# A minibinder against a STAS/SEC14 domain-containing protein

The target is a STAS/SEC14 domain-containing protein from Aureispira.

Target sequence: MNRIQKIQYKGKEIIYVNYGGLREPEMVKILNQVEQIILSDNKPHLQLTNISDAFATPGFMAAAKIFGKKTQNLTSKSAIVGITGVKALLLKSYNFVSGDKLKAFATEEEAKEYLVQ

Starting binder: MTERERRFREKVENMSYEELKEYVRAEIDGDDKDAAFKKSLIEELLAMADKDDAEIIARIKEILARR

In silico complex, binder last:
Amino acid sequence: MNRIQKIQYKGKEIIYVNYGGLREPEMVKILNQVEQIILSDNKPHLQLTNISDAFATPGFMAAAKIFGKKTQNLTSKSAIVGITGVKALLLKSYNFVSGDKLKAFATEEEAKEYLVQ
Amino acid sequence: MTERERRFREKVENMSYEELKEYVRAEIDGDDKDAAFKKSLIEELLAMADKDDAEIIARIKEILARR
């Protein structure tokens, strides 16, 4: 429950998703829950994802590709924190295959500012 | 192997982390003259999501050297 939150920032609602410390089975479950929220709301959304210390796997990346394709037409802006090092290339690759437009930021504060612009 | 190919392989091997990142980013964003190579590079990157940075860097250098 507390992994997925609707937060308010400067008058706008952001769907906040925290994968921190999770392994693939739990990460996929959270991803599916986020998908259902977005599709059920059926309106443009702002998403902030924190993947710090998460255990991303090829299986999670495959599930995320499907998620991105299903939800991209309801995504106004999407930001991610916790991408470090060469893993930025995995993010670029994900955006290419999914059509999603995740932007990486060093901090949640920077990400929230981008999302409400 | 030609002298040009040998020089390129040396260049790739000696790239800093930031140089390698930018080179690969440009390949993903670039034109589609080598679409098969680009697709293979993207698929290999996604398959390495559970690898550490050193393993990913080494694999990228191998992929680029075989081009």

All structures and outcomes here are computed predictions of the interface, not measurements.

## Helix 2 and the loop after helix 3

Ile28→Asp in the binder is expected to weaken the complex greatly. Ile28, on helix 2, rests against target Lys92, whereas the mutant has no reliable docked position. Aspartate could pair with a lysine, but the site seems to prefer an aliphatic group beside the lysine's hydrocarbon stem.

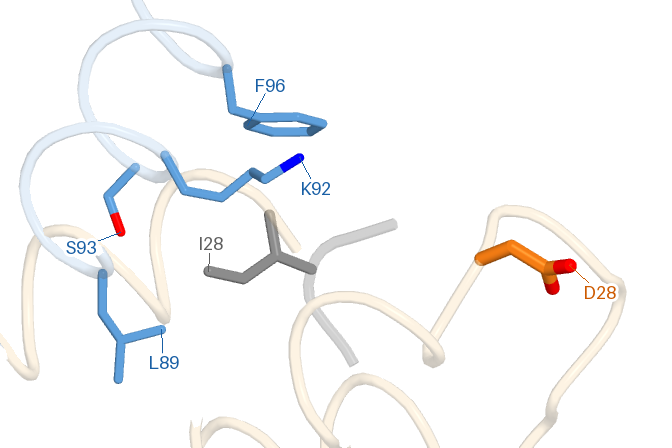
Ile28→Asp overlaid on the parent pose near Leu89, Lys92, Ser93 and Phe96, with the old side chain gray, the new one orange and target residues blue. Each close-up shows one of several predicted models, with close polar atoms joined by dashes; the text counts only contacts that most of the models share.

If the binder takes on Lys51→Leu, its engagement will likely be enhanced. This loop residue hydrogen-bonds to target Lys87 through its backbone both before and after, and binder Leu45 loses touch with target Leu89. The contacts do not explain the gain, though removing a positive charge near Lys87 may help. The mutant becomes the parent sequence.

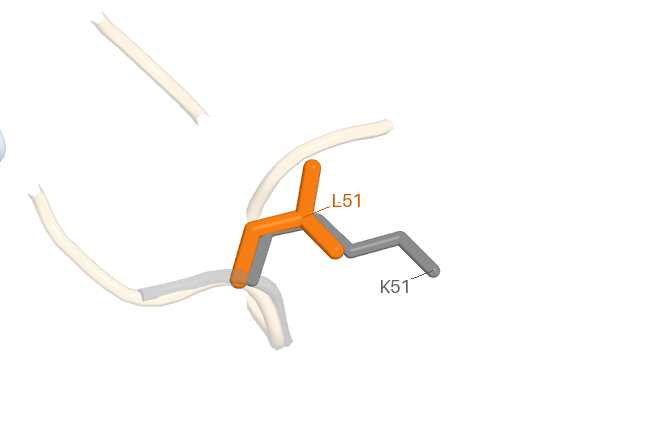
Lys51→Leu, with no target residue close enough to be drawn.

With Arg25→Glu, the predicted verdict is improved binding. On helix 2, the arginine lies against target Lys92, and the glutamate touches Leu89 as well. No new salt bridge appears, but relief of like-charge repulsion is a plausible cause. Binder Ile28 also reaches target Phe96, and binder Tyr17 gains a hydrogen bond to the target's Gly85 backbone. The edit joins the parent sequence.

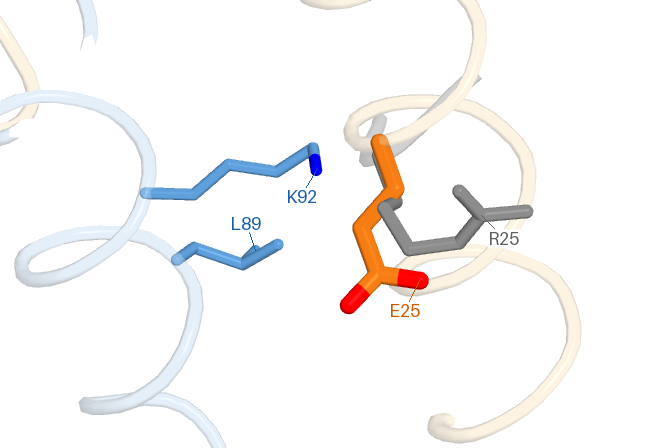
Arg25→Glu beside target Leu89 and Lys92.

Introduced together, Tyr17→Leu, Leu45→Trp and Ala47→Tyr give a severely compromised predicted affinity. In the parent sequence, Tyr17 on helix 2 hydrogen-bonds to the backbone of target Gly85 and Val86. On helix 3, Leu45 meets target Leu90 and Ser93, while Ala47 grazes Pro58. The mutant cannot be placed with confidence. Tryptophan may crowd the interface, but no single edit can be blamed.

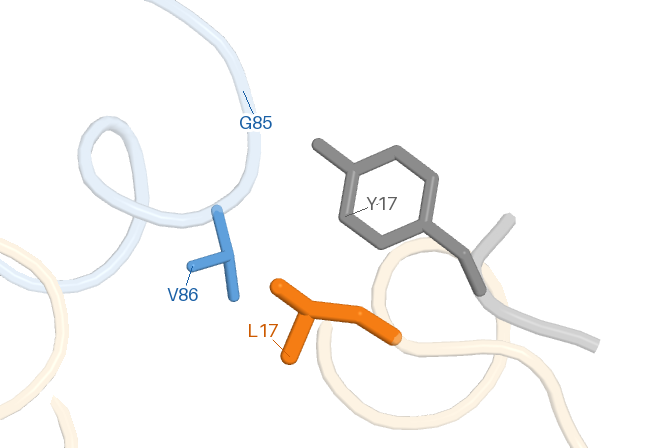
Tyr17→Leu overlaid on the parent pose near target Gly85 and Val86.

## Around target Pro58 and Leu89

With Ala49→Gly, modelled binding deteriorates sharply. The binder's loop alanine nestles among target Ala56, Thr57, Pro58 and Met61, and without its methyl group no dependable pose emerges. Glycine probably leaves a small hollow unfilled and loosens the loop.

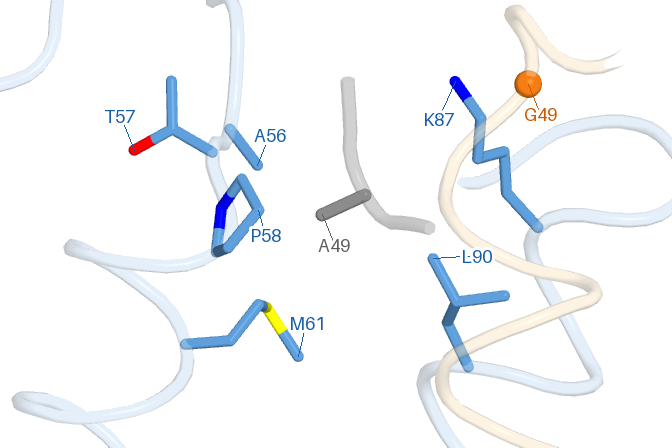
Ala49→Gly overlaid on the parent pose near target Ala56, Thr57, Pro58 and Met61.

Ala47→Glu is likely a wash. Either residue only brushes target Pro58, suggesting that this helix 3 position lies at the rim, where a charge can stay in water. The parent sequence keeps alanine.

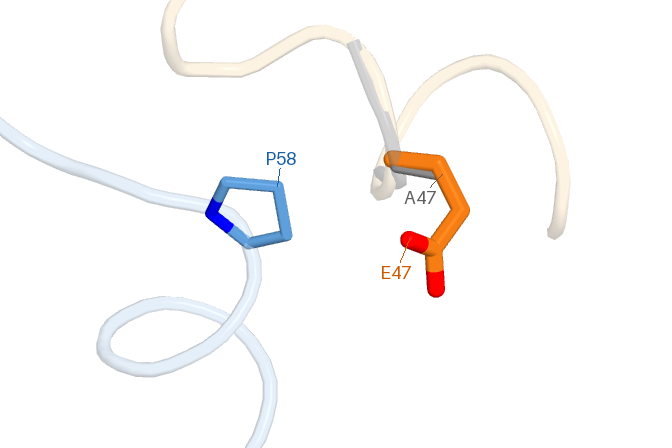
Ala47→Glu beside target Pro58.

Val24→Leu is expected to weaken the complex substantially. Both side chains reach target Leu89 from helix 2, but in the mutant binder Lys21 loses its contact with that leucine. The extra carbon may disturb an already snug fit, although so small a change in contacts hardly explains the size of the loss.

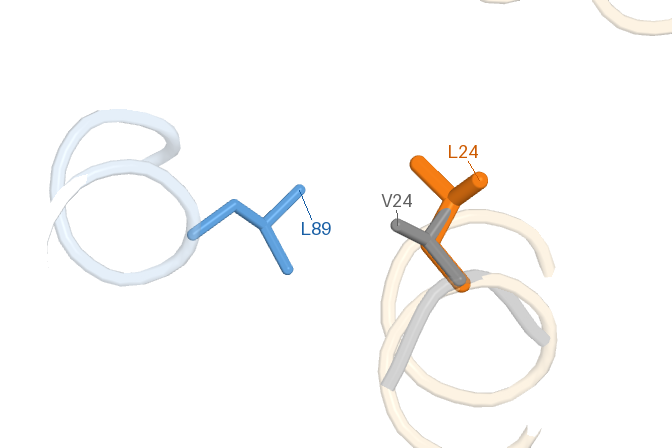
Val24→Leu beside target Leu89.

With Lys21→Gln, the binder's engagement will likely be preserved. Glutamine lies against target Leu89 as lysine does, while binder Leu45 slips off target Leu90. This helix 2 site seems to use the side chain's stem more than its charge. The edit is not kept.

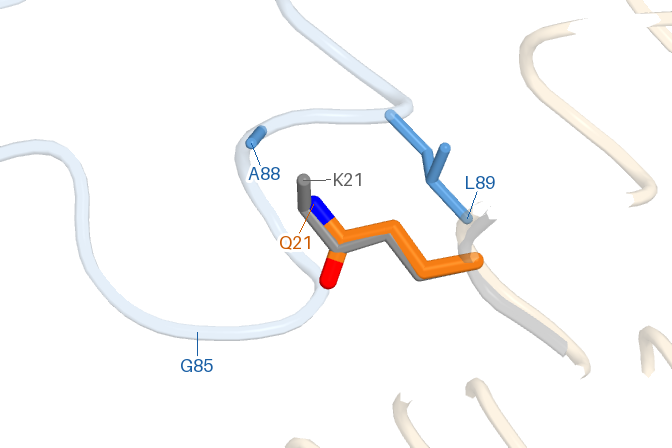
Lys21→Gln near target Gly85, Ala88 and Leu89.

## The target helix from Val86 to Val97

For Ile57→Val, the computed verdict is steady binding. On helix 4, the shorter branched residue still meets target Val86, so isoleucine's additional carbon appears dispensable. The parent sequence stays as it is.

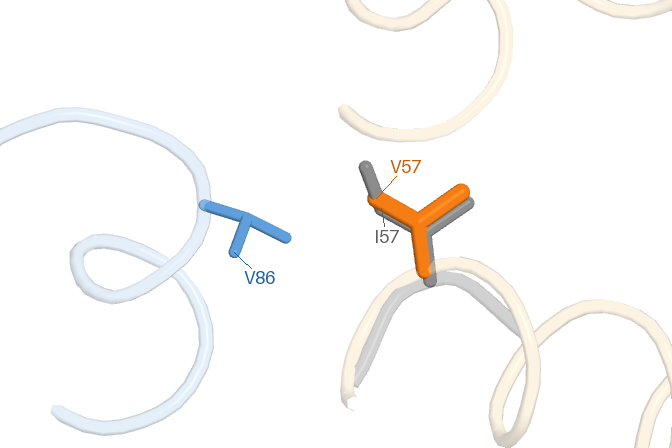
Ile57→Val beside target Val86.

Leu45→Met gives a compromised predicted affinity. Leucine touches target Leu90 and Ser93, whereas methionine touches Leu89 and Leu90, and binder Tyr17 no longer rests on target Gly85. Both residues are nonpolar, so the more compact, less flexible leucine presumably fits better. It stays.

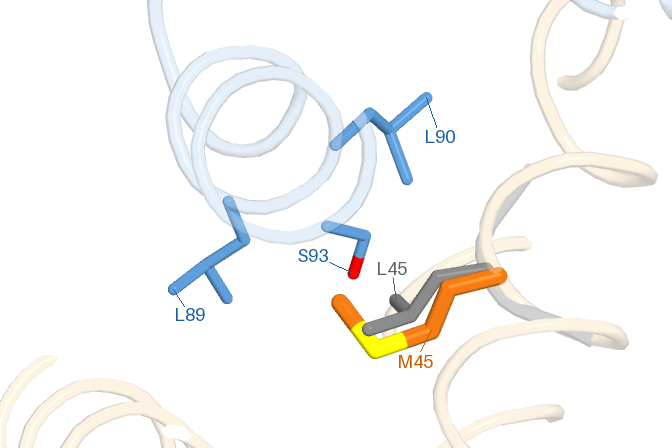
Leu45→Met near target Leu89, Leu90 and Ser93.

With Ile42→Tyr, modelled binding deteriorates. From helix 3, tyrosine keeps isoleucine's contacts with target Ser93 and Phe96, reaches Lys92 and adds a backbone hydrogen bond with Ser93. Binder Lys39 meets target Phe96, and binder Glu43 touches target Val97 and forms a salt bridge with Lys65. However, binder Tyr17 leaves target Gly85 and binder Ile28 leaves target Lys92. The ring may favor helix 3 at the expense of helix 2, and it is not retained.

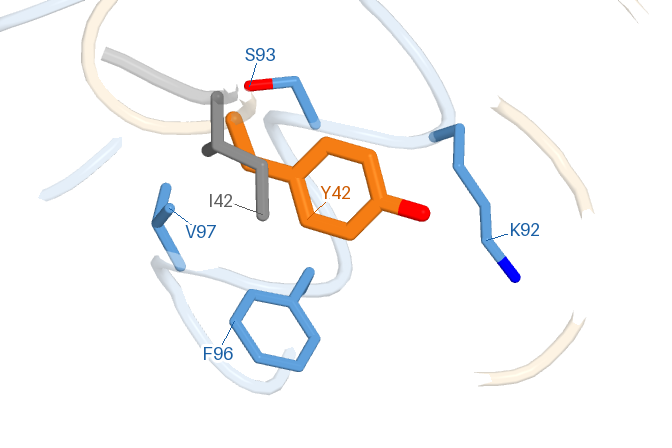
Ile42→Tyr near target Lys92, Ser93, Phe96 and Val97.

Ile28→Phe is likely a major setback. The ring adds target Ser93 to isoleucine's partners, Lys92 and Phe96. Farther off, binder Leu46 trades target Tyr94 for Met61, and binder Ala49 gains a backbone hydrogen bond to target Lys87. These contacts offer no clear cause, but together with the aspartate mutant, the result suggests that position 28 needs both nonpolar character and moderate size.

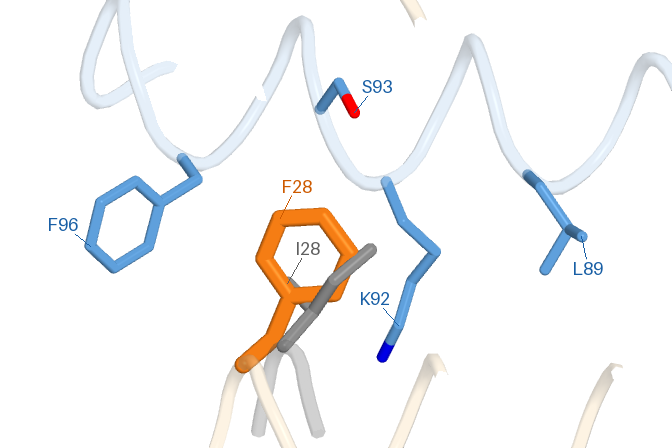
Ile28→Phe near target Leu89, Lys92, Ser93 and Phe96.

## Around target Gly85, Val86 and Lys87

Tyr17→Asp is expected to strengthen the complex. Tyrosine's ring contacts and hydrogen bonds with target Gly85 and Val86 vanish, and aspartate makes no lasting contact. Elsewhere, binder Asp53 forms a salt bridge with target Lys87, binder Asp50 meets target Thr57, binder Leu45 moves from target Ser93 to Leu89, and binder Ile28 leaves target Phe96. The gain is probably indirect, with the binder settling differently once the ring is gone. This mutant is the new parent sequence.

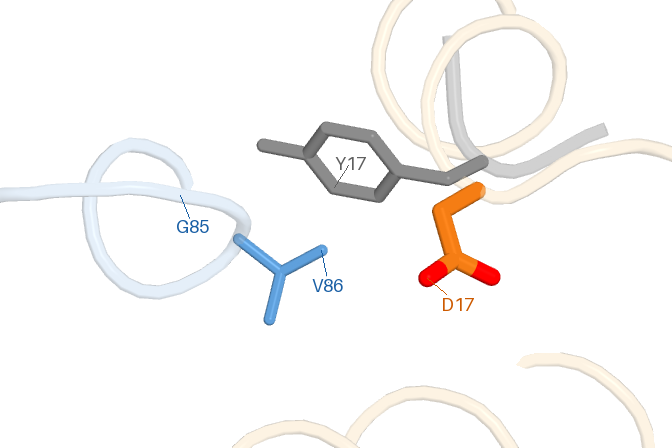
Tyr17→Asp near target Gly85 and Val86.

If the binder takes on Ile56→Thr, its engagement will likely be impaired. Isoleucine on helix 4 spans target Val86 and Lys87, but threonine touches only Val86. Binder Asp53 loses its salt bridge to that lysine, while binder Ala49 gains a backbone hydrogen bond to it. A shorter, polar residue probably covers this greasy patch less well, and the edit is dropped.

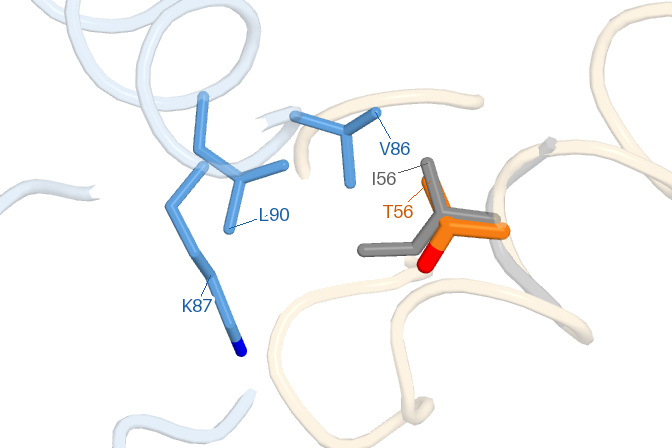
Ile56→Thr near target Val86, Lys87 and Leu90.

For Lys21→Gln, now in the parent sequence carrying Asp17, the predicted verdict is again steady binding. The contact with target Leu89 persists, supporting the idea that the charge matters little here. Lysine remains.

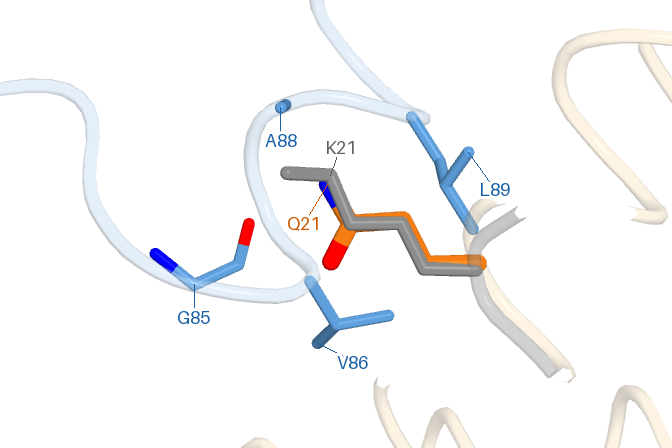
Lys21→Gln near target Gly85, Val86, Ala88 and Leu89.

Introduced together, Glu27→Ile, Ala47→Glu and Ile56→Met give an improved predicted affinity. Position 27 on helix 2 has no stable target contact either way, and position 47 still skims target Pro58. Met56 keeps target Val86 and exchanges Lys87 for Leu90, a natural partner for a long nonpolar chain. Binder Leu46 shifts from target Tyr94 to Met61, and target Lys87 swaps its salt bridge with binder Asp53 for a hydrogen bond to the Ala49 backbone. Ala47→Glu alone was neutral earlier, but the credit cannot be assigned to one edit. All three enter the parent sequence.

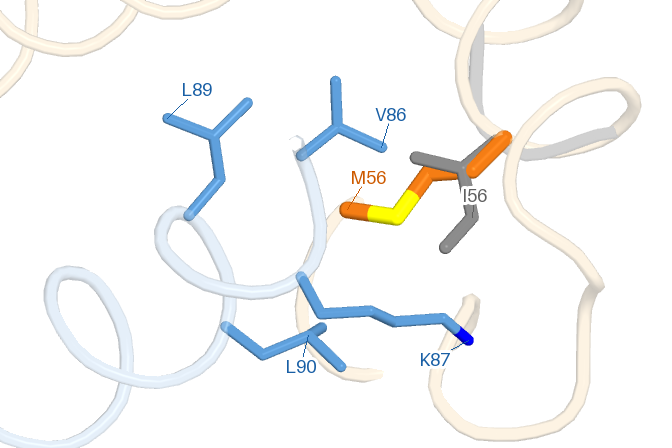
Ile56→Met near target Val86, Lys87, Leu89 and Leu90.

## The hollow between target Ala56 and Met61

With Ala49→Asp, modelled binding deteriorates drastically. Alanine fits against target Ala56, Thr57, Pro58 and Met61 while its backbone bonds to Lys87, but the mutant finds no convincing pose. A carboxylate is probably too large for this mostly nonpolar site and too costly to strip of water.

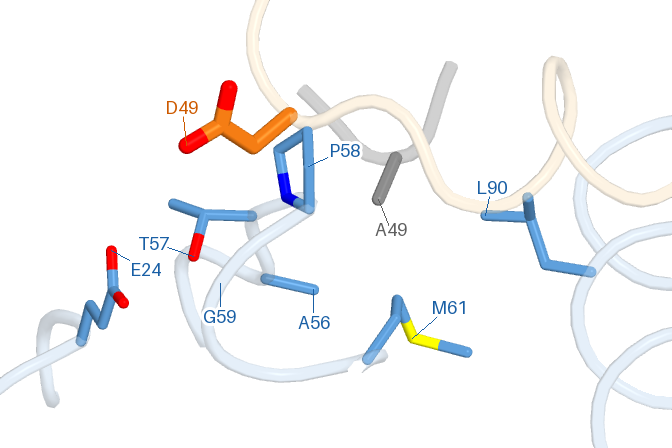
Ala49→Asp overlaid on the parent pose near target Glu24, Ala56, Thr57, Pro58 and Met61.

Ala49→Leu is likely a severe setback. Leucine still touches target Pro58 and Met61, but loses Ala56, Thr57 and the backbone bond to Lys87. Binder Leu46 returns from target Met61 to Tyr94. Seen alongside glycine and aspartate, this suggests room for a methyl group and little more. Alanine stays.

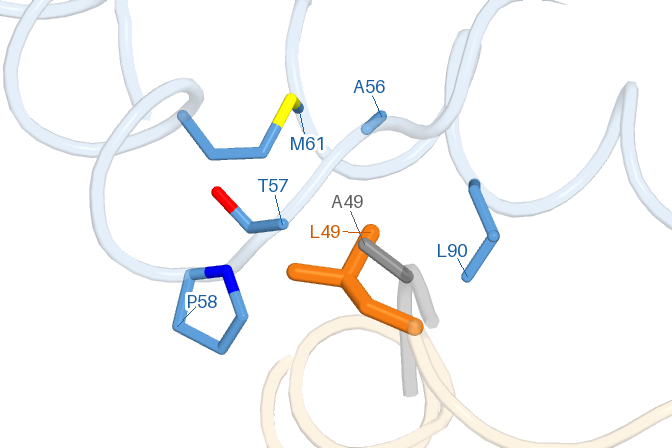
Ala49→Leu near target Ala56, Thr57, Pro58, Met61 and Leu90.

## What the target asks of a binder

The best design carries Tyr17→Asp, Arg25→Glu, Glu27→Ile, Ala47→Glu, Lys51→Leu and Ile56→Met. Its interface is confidently modelled, and it is predicted to bind far better than the starting design.

Final binder: MTERERRFREKVENMSDEELKEYVEAIIDGDDKDAAFKKSLIEELLEMADLDDAEMIARIKEILARR

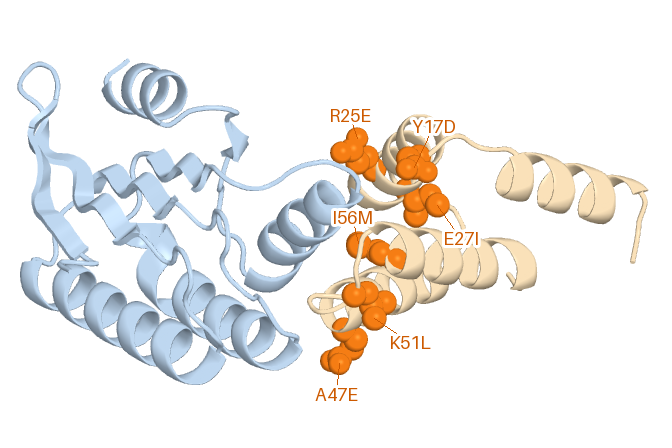
The final complex, with the target pale blue, the binder pale orange and side chains that differ from the start as orange spheres.

The predictions favor closely sized aliphatic residues along the target helix from Val86 to Val97. Binder Val24 and Leu45 meet target Leu89, binder Ile28 meets target Lys92, and binder Ile42 and Leu46 cover target Ser93, Phe96 and Val97 between them. Beside target Val86, binder position 56 suits a sizeable nonpolar residue, and position 57 accepts isoleucine or valine. The binder's loop needs alanine at 49 for the hollow by target Pro58, with the backbone at 49 and 51 bonding to target Lys87.

Near target Lys92, the predictions favor acidic binder residues at 25 and 29, with Asp29 forming a salt bridge. They also prefer aspartate to tyrosine at binder position 17 and leucine to lysine at 51, while 21 and 47 tolerate the polar edits tried. They argue against added bulk at 24, 28, 42 or 49, aspartate at 28 or 49, glycine at 49, methionine at 45 and threonine at 56. On this surface, fit appears to matter more than additional contacts.